Biochemist: The target is a DUF6894 domain-containing protein from Microvirga sp. VF16: MRCYFHLVSGHNVIADDTGIDVANLQTAEAEARKAIQELRREGEEADEIWDDWQLNVADAAGRVLLSLPLKAVL

The starting antibody Fv, with HC and LC each numbered sequentially: VH: EVQLVQSGAEVKKPGSSVKVSCKASGYSSNYLSINWVRQAPGQGLEWMGEIYPIFDKTFYAQKFQGRVTITADKSTSTAYMELSSLRSEDTAVYYCARVERRIVTGLRTVYWGQGTTVTVSS VL: DIQMTQSPSSLSASVGDRVTITCRISENIGKYLAWYQQKPGKAPKLLIYAADNLADGVPSRFSGSGSGTDFTLTISSLQPEDFATYYCQHKYKRIRTFGQGTKLEIK

The predicted pose of the binder on its target:
Amino acid sequence: MRCYFHLVSGHNVIADDTGIDVANLQTAEAEARKAIQELRREGEEADEIWDDWQLNVADAAGRVLLSLPLKAVL
Amino acid sequence: EVQLVQSGAEVKKPGSSVKVSCKASGYSSNYLSINWVRQAPGQGLEWMGEIYPIFDKTFYAQKFQGRVTITADKSTSTAYMELSSLRSEDTAVYYCARVERRIVTGLRTVYWGQGTTVTVSS
Amino acid sequence: DIQMTQSPSSLSASVGDRVTITCRISENIGKYLAWYQQKPGKAPKLLIYAADNLADGVPSRFSGSGSGTDFTLTISSLQPEDFATYYCQHKYKRIRTFGQGTKLEIK
């Protein structure tokens, strides 16, 4: 299944226009958690930038399958 | 493809200020930050600062703290760098650089402006 | 504070040579190091990000390695278009810093 990984905070969206193919939703969640960890490790100050953001995993139709607050992922 | 177009060359007197613009054309959904980097004649690259417009966060190299102001106007897709209290050693080419990162893959792309020559002479 | 040393400052080599450039950082920065190429009168070009990831459109003869404090850029077989100045760049506590550069010249 093709999944798209969007960063969202209120009306602000950093959209994923490419997506990736994953076998199932469990794999999509693993990829999302990895992506969040990498974003937060880019610099110690980056954690404050992301405090009110979440990662939405969506299908090709735009339906949100999973939502992960960046704050909740280490 | 994203293109960055910077404002034209400037000749300035010591003690004055310069404001360089950097306008992005083309579409990109992966936009993250704008960096300003300068290069004096025959010298290496020197990072000045970085703005994250969607977060309204700006970071400056300590050397330029208090003299540089970096801003962005999202409605015009334009970033600005203003350097005050100019001295002869500020003579350089000033570049803007747009750093993009795909969220999941982490793929990094950097687009550069053409550079703006600023000459500070008495 | 953090120290960064790029070596060598200049290098002469022939087409077909294998070239290695190093960057050493006084703090452990993980893999957050990039390599840039710059030709005279041109803006820099990203070659390598996150220590060992090849940027889009960059030839496979370029590679990066290292983590922590010691990083290396390698050109496996030098081409005429590779004669340029190379810079490492790291980010630490919100601040990016370029190395002083390595000028690669034709022998």
């Amino acid at each position: 299944m093709r999944c798209y990984f969007h960063l969202v905070s209120g009306h602000n969206v950093i959209a994923d226009d490419t997506g990736i193919d994953v076998a199932n939703l469990q794999t999509a969640e693993a990829e999302a958690r990895k992506a969040i960890q990498e974003l937060r490790r880019e610099g110690e100050e980056a954690d404050e930038i992301w405090d009110d953001w979440q990662l939405n995993v969506a299908d090709a139709a735009g339906r949100v399958l999973l939502s992960l607050p960046l704050k909740a992922v280490l | 493809e994203v293109q960055l177009v910077q404002s034209g060359a400037e000749v300035k007197k010591p003690g004055s200020s310069v404001k360089v613009s950097c306008k992005a054309s083309g579409y990109s959904s992966n936009y993250l930050s704008i960096n300003w980097v300068r290069q004096a004649p025959g010298q290496g690259l020197e990072w000045m600062g970085e703005i994250y417009p969607i977060f309204d966060k700006t970071f400056y190299a300590q050397k330029f703290q208090g003299r540089v102001t970096i801003t962005a106007d999202k409605s015009t897709s334009t970033a600005y760098m203003e350097l005050s209290s100019l001295r002869s050693e500020d003579t350089a080419v000033y570049y803007c650089a747009r750093v993009e990162r795909r969220i999941v893959t982490g793929l990094r792309t950097v687009y550069w402006g053409q550079g703006t020559t600023v000459t500070v002479s008495s | 504070d953090i120290q960064m040393t790029q070596s060598p400052s200049s290098l002469s080599a022939s087409v077909g040579d294998r070239v290695t450039i190093t960057c050493r950082i006084s703090e452990n920065i993980g893999k957050y190091l990039a390599w840039y190429q710059q030709k005279p009168g041109k803006a820099p070009k990203l070659l390598i990000y996150a220590a060992d990831n090849l940027a889009d459109g960059v030839p496979s003869r370029f590679s990066g390695s290292g983590s922590g404090t010691d990083f290396t850029l390698t050109i496996s077989s030098l081409q005429p278009e590779d004669f340029a100045t190379y810079y490492c760049q790291h980010k630490y506590k919100r601040i990016r810093t370029f190395g002083q550069g390595t000028k690669l010249e034709i022998k």

Structural biologist: All structures and outcomes here are computed, not measured, with each effect judged by comparing predicted interface scores.

Biochemist: What does HC p.Tyr31Ile/p.Val104Ile do?

Structural biologist: Tyr31 in CDR-H1 has no stable contact, while Val104 in CDR-H3 rests on target Phe5 and Ile20. The mutant is far superior by the score and becomes the reference, carrying both swaps forward. Ile31 nestles against target Leu7, Ile14, Leu39 and Trp50, and Ile104 additionally reaches Glu31. Better hydrophobic filling is the likely reason, though the credit can't be divided.

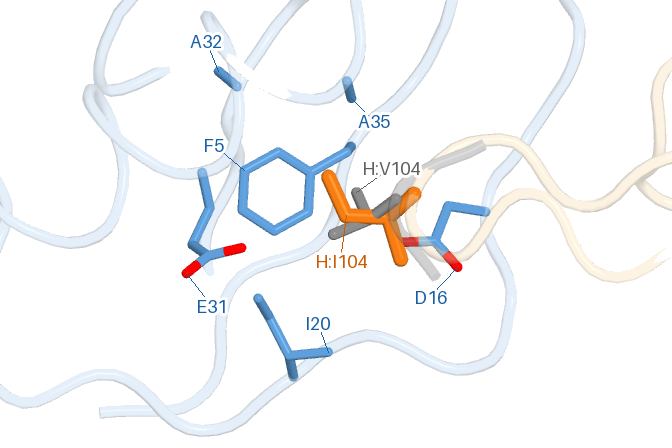
HC p.Val104Ile near target Phe5, Ile20 and Glu31, with the old side chain gray, the new one orange and target residues blue. The close-ups each come from a single predicted structure, whose polar contacts are dashed; a bond that most other predictions lack is treated as absent in the text.

Biochemist: And HC p.Ile103Val/p.Thr109Arg, both in CDR-H3?

Structural biologist: Ile103 touches target Leu7, Ile14 and Asp16; Thr109 has no partner. The pair is predicted to be deleterious. Val103 keeps only Leu7 and Arg109 finds nothing, so the shorter side chain may underfill the site.

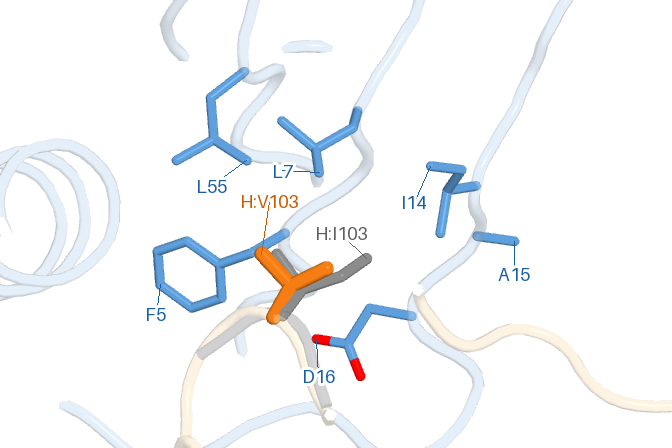
HC p.Ile103Val near target Leu7, Ile14 and Asp16.

Biochemist: What about HC p.Ile31Phe/p.Lys57Ile?

Structural biologist: Ile31 occupies that hydrophobic patch, and Lys57 in CDR-H2 leans on target Ile49. This mutant is far inferior by the score. Ile57 retains Ile49, but Phe31 loses all steady contact, suggesting that the ring doesn't fit.

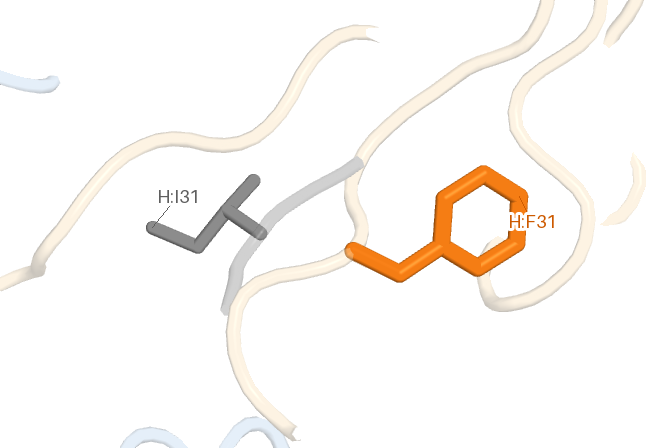
HC p.Ile31Phe, old binder superposed on the new pose, with no target residue near enough to draw.

Biochemist: How does HC p.Ile54Trp/LC p.Lys91Arg fare?

Structural biologist: Ile54 in CDR-H2 contacts target Asn12, Ile14 and Trp53; Lys91 in CDR-L3 meets target Glu44. It is inferior to the reference by the score. Arg91 adds a salt bridge to Glu44, but Trp54 loses Trp53, and HC Ser29 and Arg102 lose hydrogen bonds to target Asp17 and Thr18. The bulky indole may shift the fit.

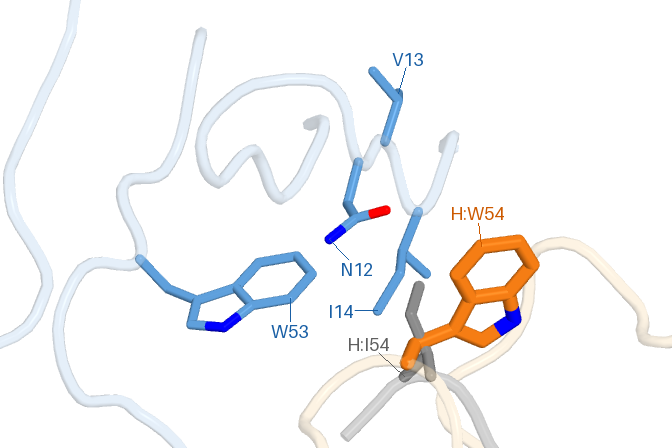
HC p.Ile54Trp near target Asn12, Ile14 and Trp53.

Biochemist: What happens with HC p.Arg102Met/p.Ile104Asn?

Structural biologist: In CDR-H3, Arg102 hydrogen-bonds to target Thr18, and Ile104 covers target Phe5, Ile20 and Glu31. The swaps are predicted to be strongly deleterious. Met102 only grazes Thr18, while Asn104 loses Glu31 and hydrogen-bonds to Asp16 and Thr18. Those bonds may not repay placing an amide against Phe5 and Ile20.

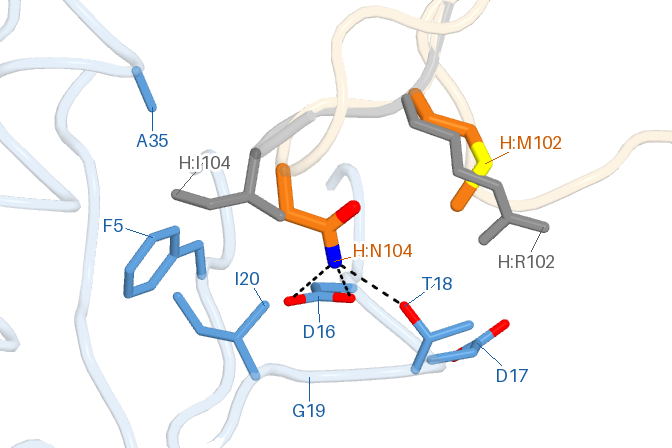
HC p.Arg102Met/p.Ile104Asn near target Phe5, Asp16, Thr18 and Ile20.

Biochemist: And LC p.Tyr92Phe/p.Arg96Trp, in CDR-L3?

Structural biologist: Neither original residue holds the target. By the score, the mutant is inferior. Phe92 just brushes target Glu44 and Trp96 finds no partner, so the contacts don't explain the drop.

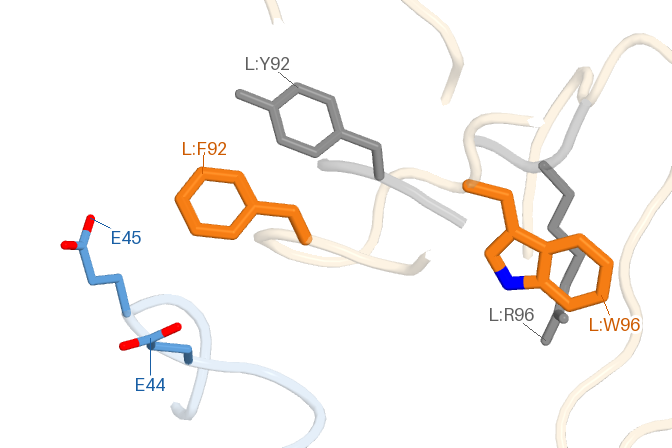
LC p.Tyr92Phe/p.Arg96Trp with target Glu44 and Glu45.

Biochemist: What of HC p.Tyr27Ser/p.Tyr52Ile?

Structural biologist: These tyrosines, in CDR-H1 and CDR-H2, make no lasting contact. Replacing them is predicted to be neutral, and the reference stays. The new residues don't engage either, so both rings seem dispensable.

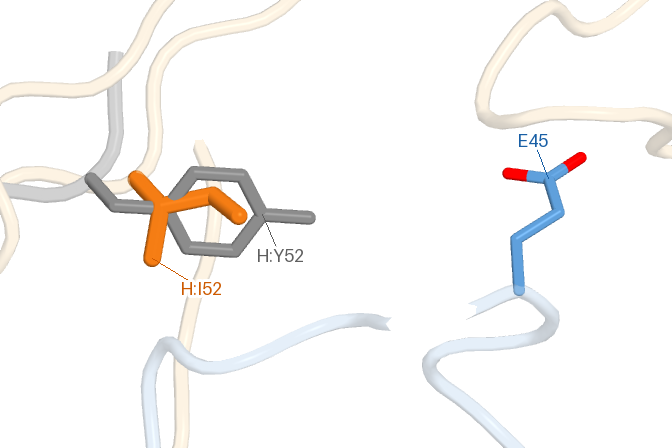
HC p.Tyr52Ile with target Glu45.

Biochemist: How about HC p.Tyr27Phe/p.Ile31Trp?

Structural biologist: Tyr27 is free of the target, whereas Ile31 touches target Leu7, Ile14, Leu39 and Trp50. The result is far inferior by the score. Neither new ring makes steady contact, and HC Ser29 lets go of target Asp17. Tryptophan is probably too large for position 31.

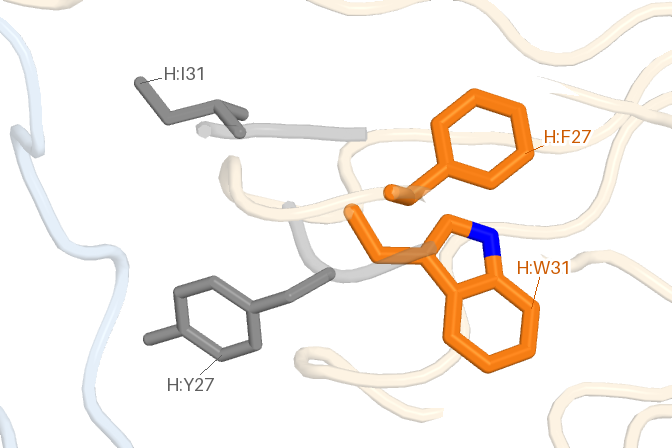
HC p.Tyr27Phe/p.Ile31Trp, old binder superposed on the new pose, with no target residue near enough to draw.

Biochemist: Where does HC p.Ile54Pro/LC p.Arg94His land?

Structural biologist: Ile54 lies against target Asn12, Ile14 and Trp53, and Arg94 in CDR-L3 against target Glu44. The combination is predicted to be deleterious. Pro54 loses Asn12, His94 moves to Glu45 and Ala46, and HC Ile31 slips off target Ile14. Proline may distort the loop, or losing a positive charge near glutamates may hurt.

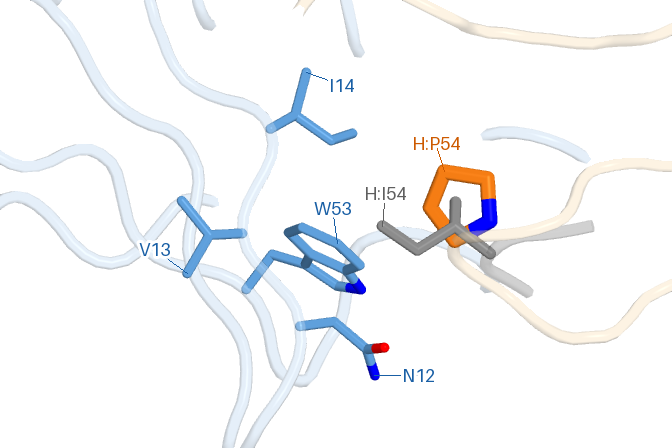
HC p.Ile54Pro near target Asn12, Ile14 and Trp53.

Biochemist: And HC p.Ser29Leu/LC p.Arg94Gly?

Structural biologist: Ser29 in CDR-H1 touches target Ala15 and hydrogen-bonds to Asp17; Arg94 meets target Glu44. This one is inferior by the score. Leu29, lacking a hydroxyl, keeps only Ala15, and Gly94 has no side chain to offer. Either loss could be responsible.

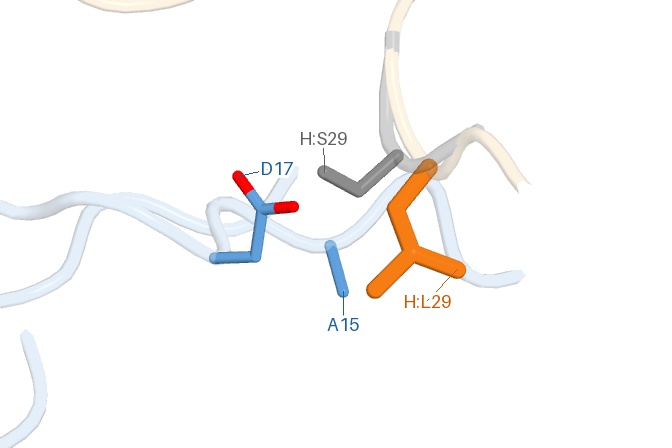
HC p.Ser29Leu near target Ala15 and Asp17.

Biochemist: What does HC p.Ile31Val/LC p.Arg96Leu give?

Structural biologist: Ile31 fills its hydrophobic patch, while Arg96 has no target partner. The change is predicted to be deleterious. Leu96 also stays unengaged, and Val31 keeps target Ile14 and Trp50 but loses Leu7 and Leu39. Valine seems to have suitable chemistry but too little reach.

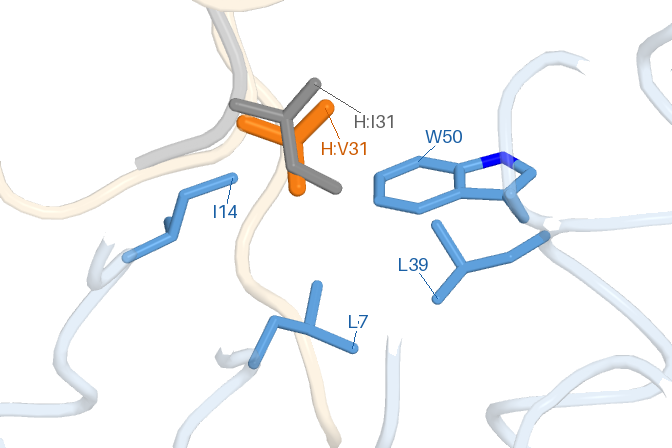
HC p.Ile31Val near target Leu7, Ile14, Leu39 and Trp50.

Biochemist: What about HC p.Asn30Ser/p.Ile103Val?

Structural biologist: Asn30 in CDR-H1 skims target Ile14 and Ala15; Ile103 contacts target Leu7, Ile14 and Asp16. By the score, this is inferior to the reference. Ser30 skims only Ile14, and Val103 again retains just Leu7. Seeing that loss with different partner swaps suggests isoleucine's extra carbon matters.

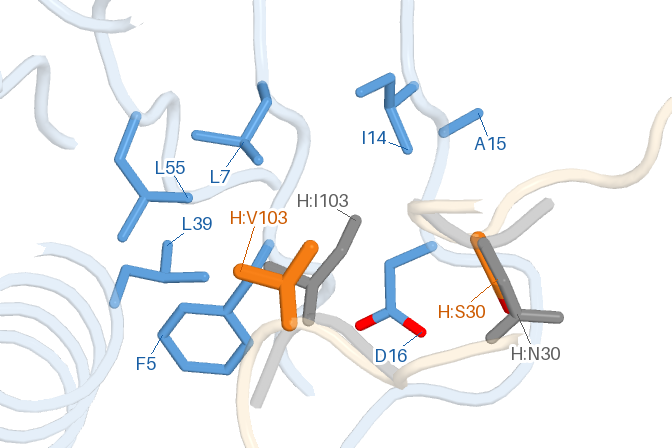
HC p.Asn30Ser/p.Ile103Val near target Leu7, Ile14, Ala15 and Asp16.

Biochemist: And HC p.Lys57Tyr/LC p.Arg94Gly?

Structural biologist: Lys57 rests on target Ile49, and Arg94 on target Glu44. Together the swaps are predicted to be deleterious. Tyr57 preserves its contact while Gly94 makes none, which again points toward arginine suiting this acidic loop.

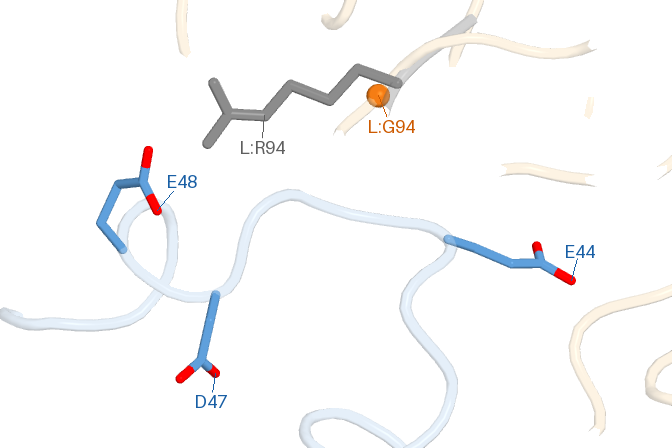
LC p.Arg94Gly with target Glu44, Asp47 and Glu48.

Biochemist: How does HC p.Ile31Thr/p.Arg108Lys compare?

Structural biologist: Ile31 sits in the hydrophobic patch, and Arg108 in CDR-H3 forms a salt bridge with target Glu42. The mutant is far inferior by the score. Both positions lose steady contact. Threonine is probably too small and polar, and lysine may not replace arginine's reach and forked head.

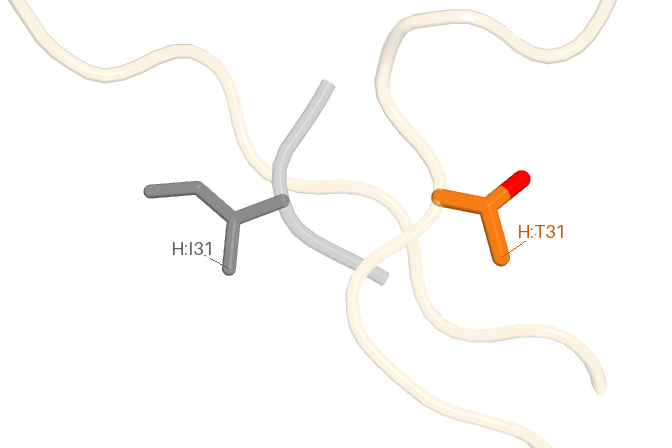
HC p.Ile31Thr, old binder superposed on the new pose, with no target residue near enough to draw.

Biochemist: What comes of HC p.Tyr52Ala/LC p.Lys91Tyr?

Structural biologist: Tyr52 has no stable partner; Lys91 touches target Glu44. The effect is predicted to be neutral, leaving the reference unchanged. Ala52 stays unengaged and Tyr91 shifts to Glu42. LC Tyr32 and Lys93 gain hydrogen bonds to target Glu38 and Glu42, while HC Arg102 loses its bond to target Thr18, so gains and losses may cancel.

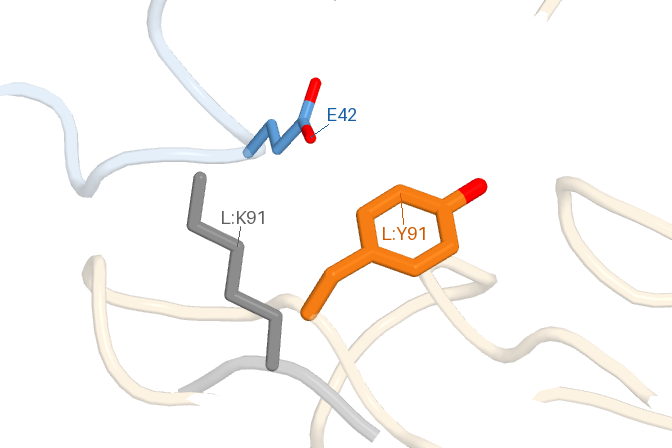
LC p.Lys91Tyr near target Glu42, with the old binder superposed on the new pose.

Biochemist: And HC p.Asn30Ile/LC p.Tyr92His?

Structural biologist: Asn30 lightly touches target Ile14 and Ala15, and Tyr92 has no steady contact. This pair is inferior by the score. Ile30 merely grazes Ile14, His92 stays free, and HC Arg102 trades target Thr18 for a salt bridge with Asp17. The contacts give no clear cause.

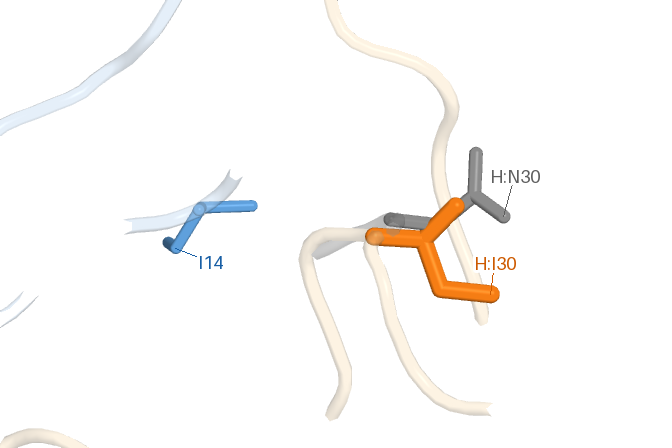
HC p.Asn30Ile near target Ile14.

Biochemist: What about HC p.Arg101Lys/p.Ile103Pro?

Structural biologist: Arg101 in CDR-H3 lies along target Leu39 and forms a salt bridge with Glu42; Ile103 touches target Leu7, Ile14 and Asp16. The mutant is predicted to be strongly deleterious. Lys101 keeps the bridge, but Pro103 holds only Leu7, and HC Ser29 and Ile31 lose target Asp17 and Leu7, respectively. Proline may both underfill the site and bend the loop.

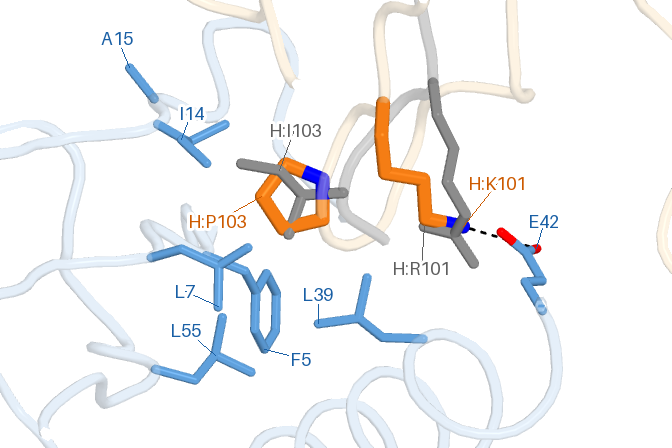
HC p.Arg101Lys/p.Ile103Pro near target Leu7, Ile14, Leu39 and Glu42.

Biochemist: How does LC p.Gly30Tyr/p.Tyr92His fare?

Structural biologist: Neither Gly30 in CDR-L1 nor Tyr92 engages the target. The mutant is superior by the score and becomes the reference. Tyr30 now lies against target Arg41, while His92 remains free. A ring against arginine's flat, charged head could explain the gain, though neither swap appears alone.

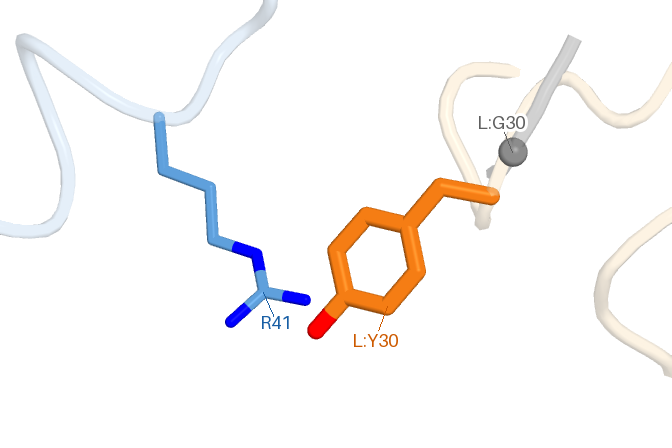
LC p.Gly30Tyr near target Arg41.

Biochemist: Which design is best overall?

Structural biologist: That one, far superior to the start by the score. It carries HC p.Tyr31Ile/p.Val104Ile and LC p.Gly30Tyr/p.Tyr92His: VH: EVQLVQSGAEVKKPGSSVKVSCKASGYSSNILSINWVRQAPGQGLEWMGEIYPIFDKTFYAQKFQGRVTITADKSTSTAYMELSSLRSEDTAVYYCARVERRIITGLRTVYWGQGTTVTVSS VL: DIQMTQSPSSLSASVGDRVTITCRISENIYKYLAWYQQKPGKAPKLLIYAADNLADGVPSRFSGSGSGTDFTLTISSLQPEDFATYYCQHKHKRIRTFGQGTKLEIK

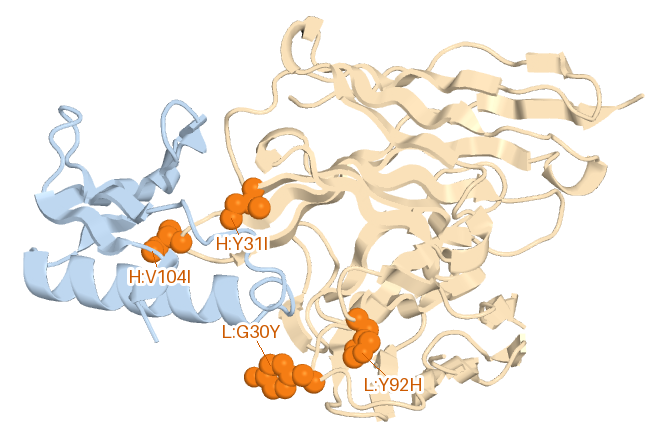
The final complex, target pale blue and binder pale orange, with side chains that differ from the start as orange spheres.

Biochemist: So what does this target want from a binder?

Structural biologist: The predictions favor closely fitted aliphatic side chains on its hydrophobic face: isoleucine at HC 31, 103 and 104, covering target Phe5, Leu7, Ile14, Ile20, Leu39 and Trp50. Beside them, HC Ile54 and Phe55 rest on target Trp53 and its neighbors.

Around that core, they favor arginines: HC Arg101 and Arg108 pair with target Glu42, HC Arg102 hydrogen-bonds to target Thr18, and LC Arg94 pairs with target Asp47 in the final model. LC Tyr30 and Tyr32 add rings against target Arg41.

Since the swaps come in pairs, individual blame is inferred. Still, the predictions argue against aromatic, smaller or polar residues at HC 31, valine or proline at HC 103, asparagine at HC 104, tryptophan or proline at HC 54, and removing arginines that touch the target.